# Designing a minibinder for a type 11 methyltransferase

The target is methyltransferase type 11 from Nitrososphaerota.

Target sequence: MPALDYWDQYAKDHLTQYNGEMSKFIRDLVVSLRVQSVLEIGCSAGNDLKLFPDEMNVNGIDTSDMAITLAKENLPKFSFKTGNITSIPFGSDSIDLVFTRNLFNYVDVQDIKKAIDELFRVSKKYIFNIELFSENEETINDNPDMHYRNMKKHWLDHRVKIISNVDMHEEIDPKKSRFTLLRKM

Starting binder: MSEEEEDDEEEEELLEQLEDVAEEAAESEGAEEASELAESFMETLKEIKDSSPAYRKRFLRVNIAVFEDML

Backbone model:
Amino acid sequence: MPALDYWDQYAKDHLTQYNGEMSKFIRDLVVSLRVQSVLEIGCSAGNDLKLFPDEMNVNGIDTSDMAITLAKENLPKFSFKTGNITSIPFGSDSIDLVFTRNLFNYVDVQDIKKAIDELFRVSKKYIFNIELFSENEETINDNPDMHYRNMKKHWLDHRVKIISNVDMHEEIDPKKSRFTLLRKM
Amino acid sequence: MSEEEEDDEEEEELLEQLEDVAEEAAESEGAEEASELAESFMETLKEIKDSSPAYRKRFLRVNIAVFEDML
Repeated sequence: MPALDYWDQYAKDHLTQYNGEMSKFIRDLVVSLRVQSVLEIGCSAGNDLKLFPDEMNVNGIDTSDMAITLAKENLPKFSFKTGNITSIPFGSDSIDLVFTRNLFNYVDVQDIKKAIDELFRVSKKYIFNIELFSENEETINDNPDMHYRNMKKHWLDHRVKIISNVDMHEEIDPKKSRFTLLRKM
Repeated sequence: MSEEEEDDEEEEELLEQLEDVAEEAAESEGAEEASELAESFMETLKEIKDSSPAYRKRFLRVNIAVFEDML
């Protein structure tokens, strides 16, 4: 996992330079599923949440206090907290849909199981992950802080139904991250 | 066949698949949930009519998968 100053700088750099098609897809998907509450883990400055309806219960957590400060300034109608994926500050079955995007690519291998357990615990109905994929989860560009992830594999020992497990189209995500959508059983 | 014509045919096929699976789900134990979800999907489809063919097809494929999960 990169240090906090990396995530602080990431949040500043991406305030106005973010993937608008991804934000649109996430909004359209979540709204179409008729959920009342949503939580993003690793929300940074909140760009993935920008297009959600004002009346929806929208939540984000990030380890960077600076990112959370920026998210609150940008999206004052939504709720943001500093927090970690291995200890999510939400109750069990409290959020209809929980999601991550390019977060598990940075989660250290020893923390993956606890992170998955926490996503499962907090989610009431749906979870999705959008992460750079490979079968073997090797390092990305020889960077020990970044790994490809096979998210479906990490869900196999949980009581979930895998609804979709396909790569994003390059027009929505130039990185062609793997979209894994599941329902808690 | 041009890319535009191929995209139109694929989208039409996906719409037919969606209609078929939504009808099947509406006949299942989850009929009320399936009907409400279909209304939400149709509203979103109207909102994305001006999006690219790739975007619309991706959204349709996810919708189909969600209805298949209800079966």

All structures and binding changes here are computed predictions, not experimental observations.

## Contacts along helices 2 and 3

Round 1. For predicted binding, is L37→W, in the binder's helix 2, an upgrade or a downgrade?

Result: A downgrade. Leucine rests against target L33 and R34, while tryptophan keeps only R34. A few contacts form elsewhere, but the salt bridge from binder E33 to target K125 is among those lost. The ring may be too bulky here, and the starting binder remains the working design.

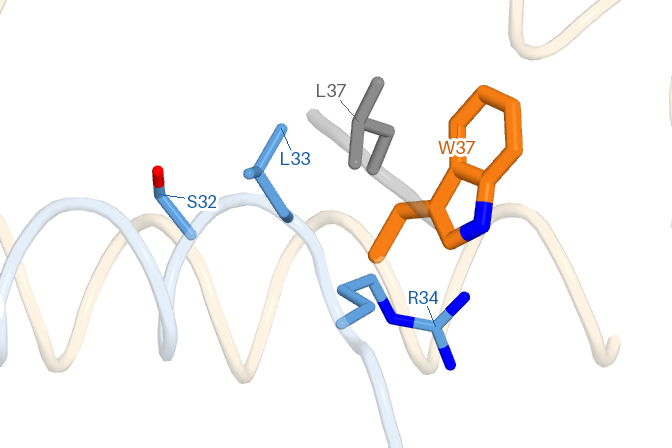
L37→W beside target S32, L33 and R34, with the old side chain gray, the new one orange and target residues blue. Here and below, any dashes link polar atoms that lie close in one sampled model; only those that persist from model to model count as bonds in the text.

Round 2. Would R58→P, in helix 3, be preferred over the working design?

Result: No, it is predicted to bind far worse. Arginine lies against target F25 and I172, whereas proline meets D28 in a shifted pose, and helix 2 loses contacts with target V31 and R34. Proline cannot donate a backbone hydrogen bond, so it probably distorts the helix.

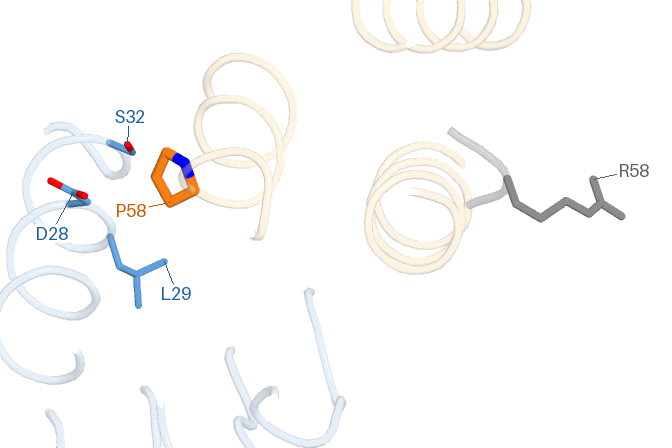
R58→P near target D28, L29 and S32, with the old binder laid onto the new pose.

Round 3. Weaker or stronger: the binder with E33→R in helix 2?

Result: Much weaker, as modelled. Glutamate pairs with target K125, but arginine finds no lasting partner, and the binder docks differently. Repulsion between two positive side chains may contribute.

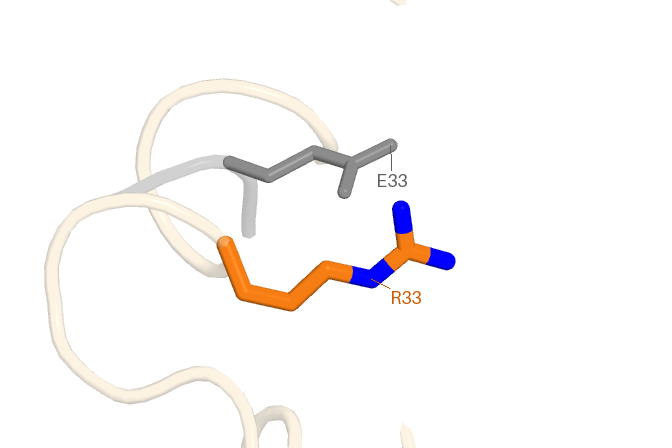
E33→R, with the old binder laid onto the new pose and no target residue close enough to draw.

Round 4. Does predicted binding survive the uncharged replacement E33→I intact?

Result: No, it weakens greatly. Isoleucine also gives up the bridge to target K125 and gains nothing in return. Since it cannot repel lysine, the missing salt bridge is the likelier common cause of both losses. E33 stays.

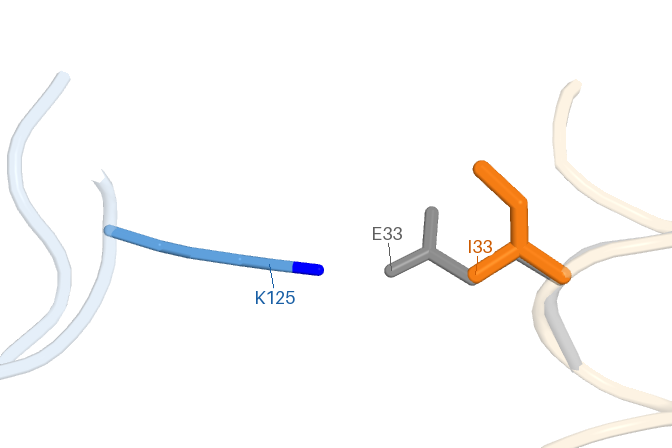
E33→I near target K125.

## The central face and its surroundings

Round 5. Is predicted binding preserved with T44→V, in helix 2?

Result: Preserved and improved. Threonine touches only target D28, while valine reaches V31 and S32 as well. The two side chains have nearly the same shape, but valine has a methyl in place of the hydroxyl, which probably sits better against the target helix. V44 enters the working design.

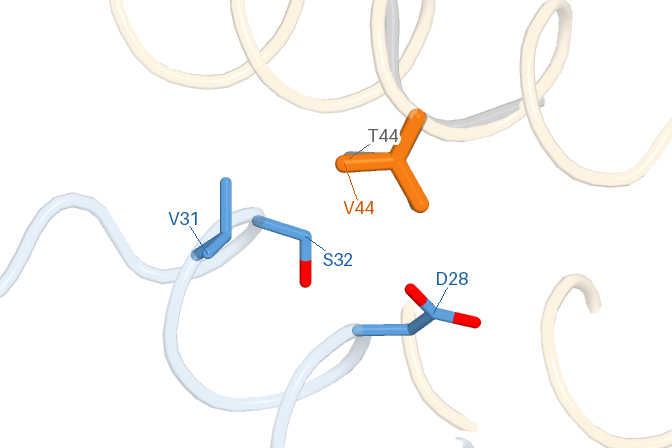
T44→V beside target D28, V31 and S32.

Round 6. Do Y55→M and R58→H, together in helix 3, do anything to predicted binding?

Result: Yes, they weaken it sharply. Tyrosine packs against target K24, F25 and I172, and hydrogen-bonds to D28 and the backbone of K24 and F25. Methionine touches target E21, F25 and I172 but makes none of those bonds. Histidine keeps arginine's contacts and adds target M168. Binder E47 and S51 also lose their links to target R27 and K24. The missing tyrosine is a plausible cause, though the pair cannot be separated. Neither change is kept.

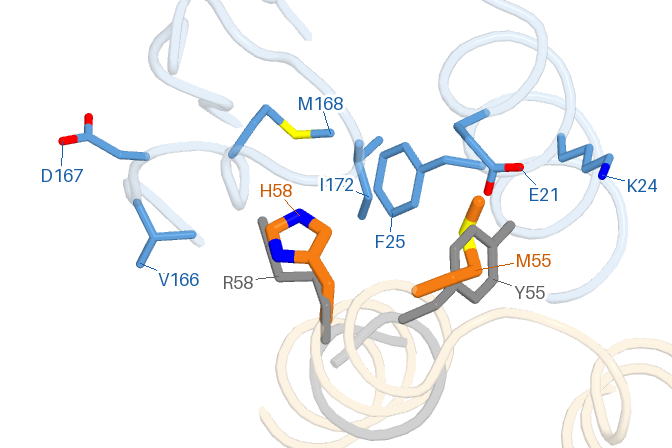
Y55→M and R58→H among target E21, K24, F25, M168 and I172.

Round 7. Is S28→T, in the binder loop before helix 2, a predicted upgrade or downgrade?

Result: A downgrade, so serine stays. Neither residue holds a contact with the target, and the interface offers no explanation.

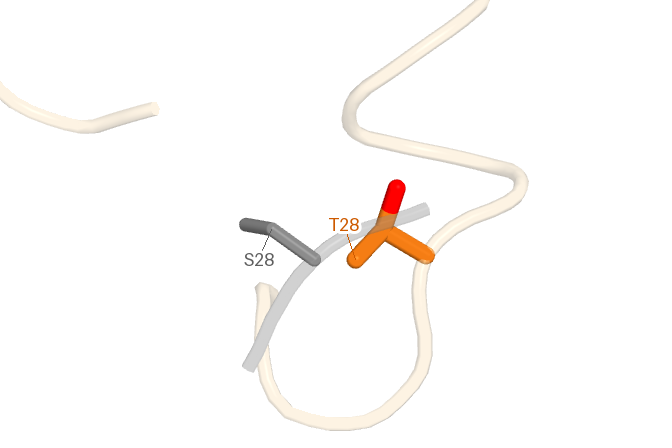
S28→T, with the old binder laid onto the new pose and no target residue within drawing range.

Round 8. Would S35→A, in helix 2, be preferred over the working design?

Result: No; the two are expected to bind about equally. Alanine generally suits helices better than serine, but neither engages the target here, and the change is set aside.

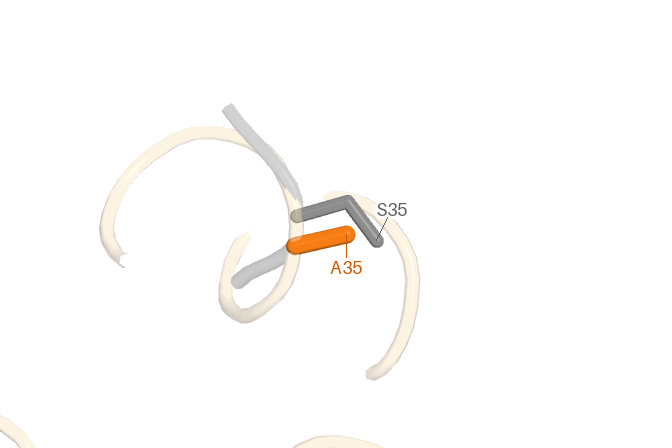
S35→A, with no target residue near enough to show.

## Helix 3 and the patch around target L33

Round 9. Weaker or stronger: the binder with Y55→E, A65→V and D69→E, all in helix 3?

Result: Far weaker in the prediction, with no reliable pose from which to read new contacts. In the working design, A65 and D69 touch target I163, and D69 bridges to K161 and R183. Glutamate at 55 removes the aromatic ring and could bring negative charge near target D28, while the larger residues at 65 and 69 might crowd the target's strands. No single change can be blamed.

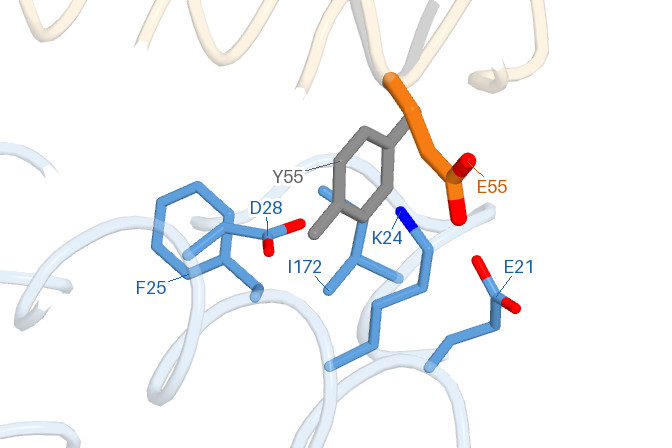
Y55→E near target K24, F25, D28 and I172, with the variant laid onto the earlier design's pose.

Round 10. Does predicted binding survive L37→E intact?

Result: No, it drops steeply. One might expect glutamate to pair with target R34, yet it loses that contact and touches only L33. Binder S40 also loses its hydrogen bond to the backbone of target V31. Tryptophan and glutamate each keep just one of leucine's two partners, suggesting that a medium-sized nonpolar side chain fits best.

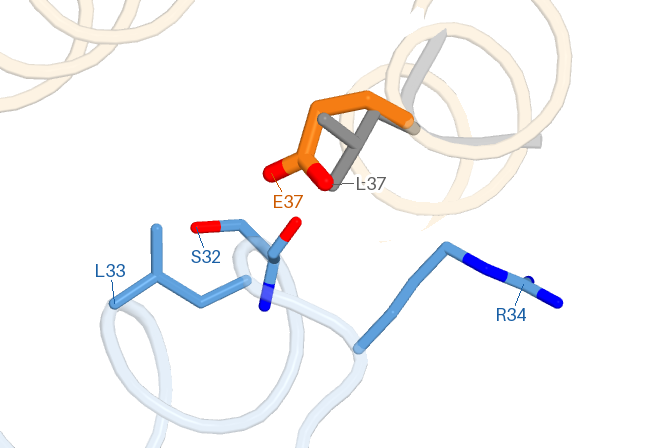
L37→E beside target S32, L33 and R34.

Round 11. Is predicted binding preserved with A54→L and D69→L, at opposite ends of helix 3?

Result: No, it is greatly reduced, and no trustworthy pose emerges. Alanine sits against target H169 and E171, where leucine may lack room. Leucine at 69 cannot form aspartate's salt bridges to target K161 and R183. Either change could be responsible, and both are dropped.

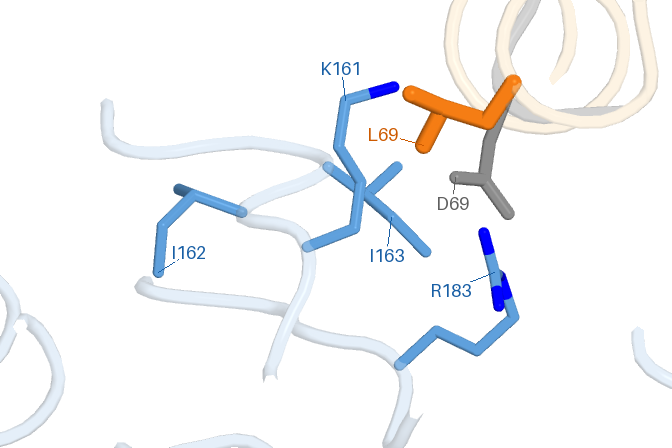
D69→L near target K161, I163 and R183, with the variant laid onto the earlier design's pose.

Round 12. Do S28→T, R58→Q and V62→I together do anything to predicted binding?

Result: Yes, they strengthen it. Glutamine keeps arginine's packing against target F25 and I172, adds M168, and hydrogen-bonds to the backbone of H169. Isoleucine, one carbon larger than valine, retains target F179 and reaches F25 too. Binder T28 still has no stable contact and was unfavorable alone, so the gain probably comes from helix 3, though we cannot divide it between Q58 and I62. All three join the working design.

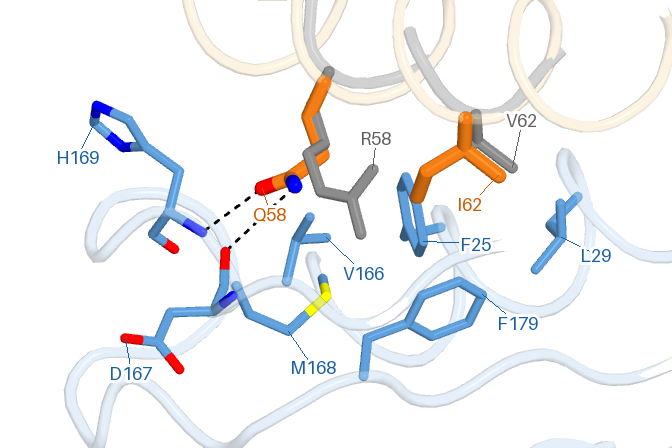
R58→Q and V62→I among target F25, M168, H169 and F179.

Round 13. Is the combination of L37→N and Q58→L a predicted upgrade or downgrade?

Result: A downgrade. Asparagine touches and hydrogen-bonds to target R34 but lets go of L33. Leucine at 58 keeps target F25 and M168 while losing I172 and the bond to H169. Binder S40's hydrogen bonds to the target backbone and E47's salt bridge also disappear. Either change may contribute, so L37 and Q58 remain.

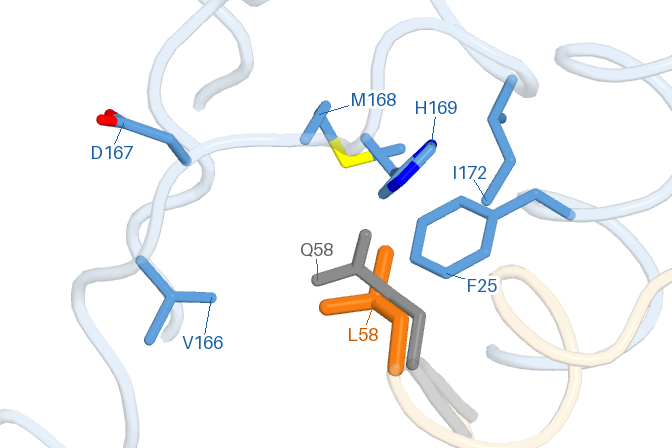
Q58→L beside target F25, M168, H169 and I172.

## The flanks of helix 2

Round 14. Would A31→G with L45→Y, both in helix 2, be preferred over the working design?

Result: Yes, the pair is predicted to bind better, and both are kept. Neither position contacts the target steadily, before or after. Elsewhere, binder F59 gains packing against target F25, while S40 loses a hydrogen bond to the backbone of target S32. The helices may settle differently, but the contacts leave the cause unclear.

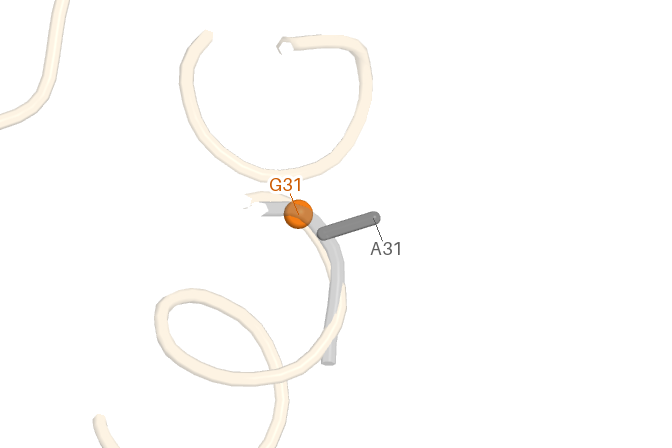
A31→G, with no target residue close enough to draw.

Round 15. Weaker or stronger: the binder with E47→A in helix 2 and S51→Q in the following loop?

Result: Neither; predicted binding is about level, and the working design stands. Alanine gives up a salt bridge to target R27 but also removes a negative charge near D28, effects that may cancel. Glutamine only grazes target E21 and K24, whereas serine hydrogen-bonds to K24.

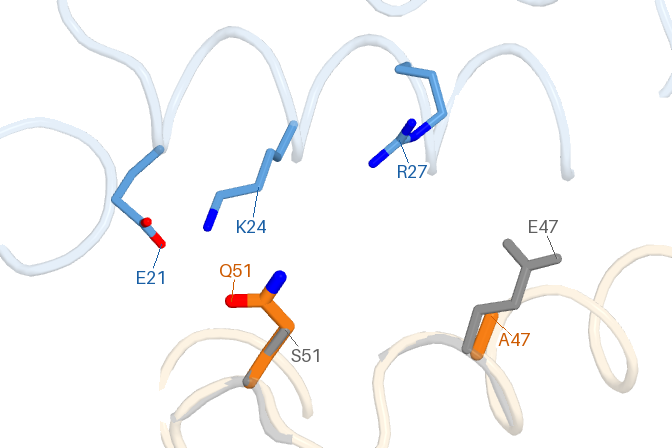
S51→Q and E47→A near target E21, K24 and R27.

Round 16. Does predicted binding survive E19→K, E36→R and S51→Q intact?

Result: Yes, essentially intact, though none is adopted. Position 19, in helix 1, engages the target with neither charge, and Q51 again makes only glancing contact. Arginine at 36 still lies against target R34, but a salt bridge becomes a meeting of like charges. That bridge seems dispensable, unless something offsets its loss, such as binder E47 no longer sitting close to target D28.

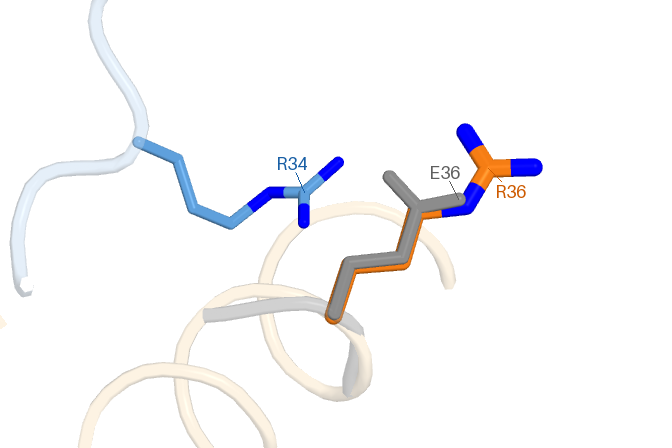
E36→R beside target R34.

Round 17. Is predicted binding preserved with E36→D alone?

Result: Yes, essentially preserved. Aspartate is one carbon shorter but keeps both the packing and the salt bridge with target R34. With nothing gained, E36 stays.

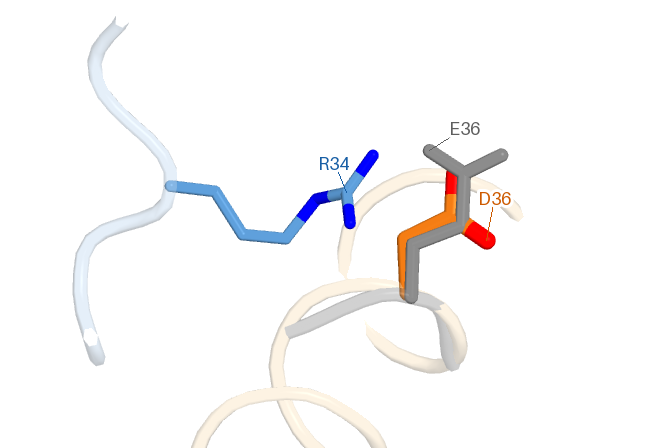
E36→D beside target R34.

## The whole interface

The best design is the working design from round 14, carrying S28→T, A31→G, T44→V, L45→Y, R58→Q and V62→I. It has a confidently modelled interface and is predicted to bind far better than the starting binder.

Final binder: MSEEEEDDEEEEELLEQLEDVAEEAAETEGGEEASELAESFMEVYKEIKDSSPAYRKQFLRINIAVFEDML

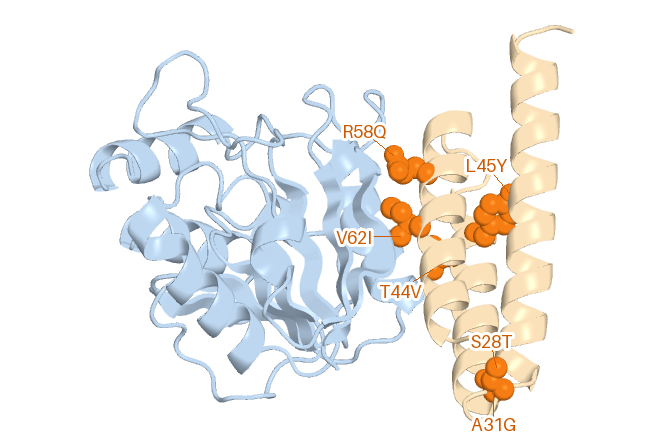
The final complex, with the target pale blue, the binder pale orange and side chains that differ from the start as orange spheres.

## What this target wants from a binder

The predictions favor close packing along the target helix that runs from F25 to L33. On the binder, that means leucine at 37 against target L33 and R34, and valine at 44 against target D28, V31 and S32. Around target F25, the best design uses Y55, Q58, F59 and I62, with the tyrosine and glutamine adding hydrogen bonds to the target backbone. Support for Y55, Q58 and I62 comes from combined changes, and F59 is never varied.

They also favor acids facing the target's basic residues, most clearly binder E33 opposite K125. Binder D69 opposite K161 and R183, and the small alanines at 54 and 65, look worth keeping, though they are only changed in groups. Binder positions 36, 47 and 51 appear more forgiving, so a salt bridge or hydrogen bond is not automatically essential.

The changes to avoid, on these predictions, are removing the acid at 33, placing a bulky or charged residue at 37, introducing proline at 58 and, less certainly, giving up the tyrosine at 55.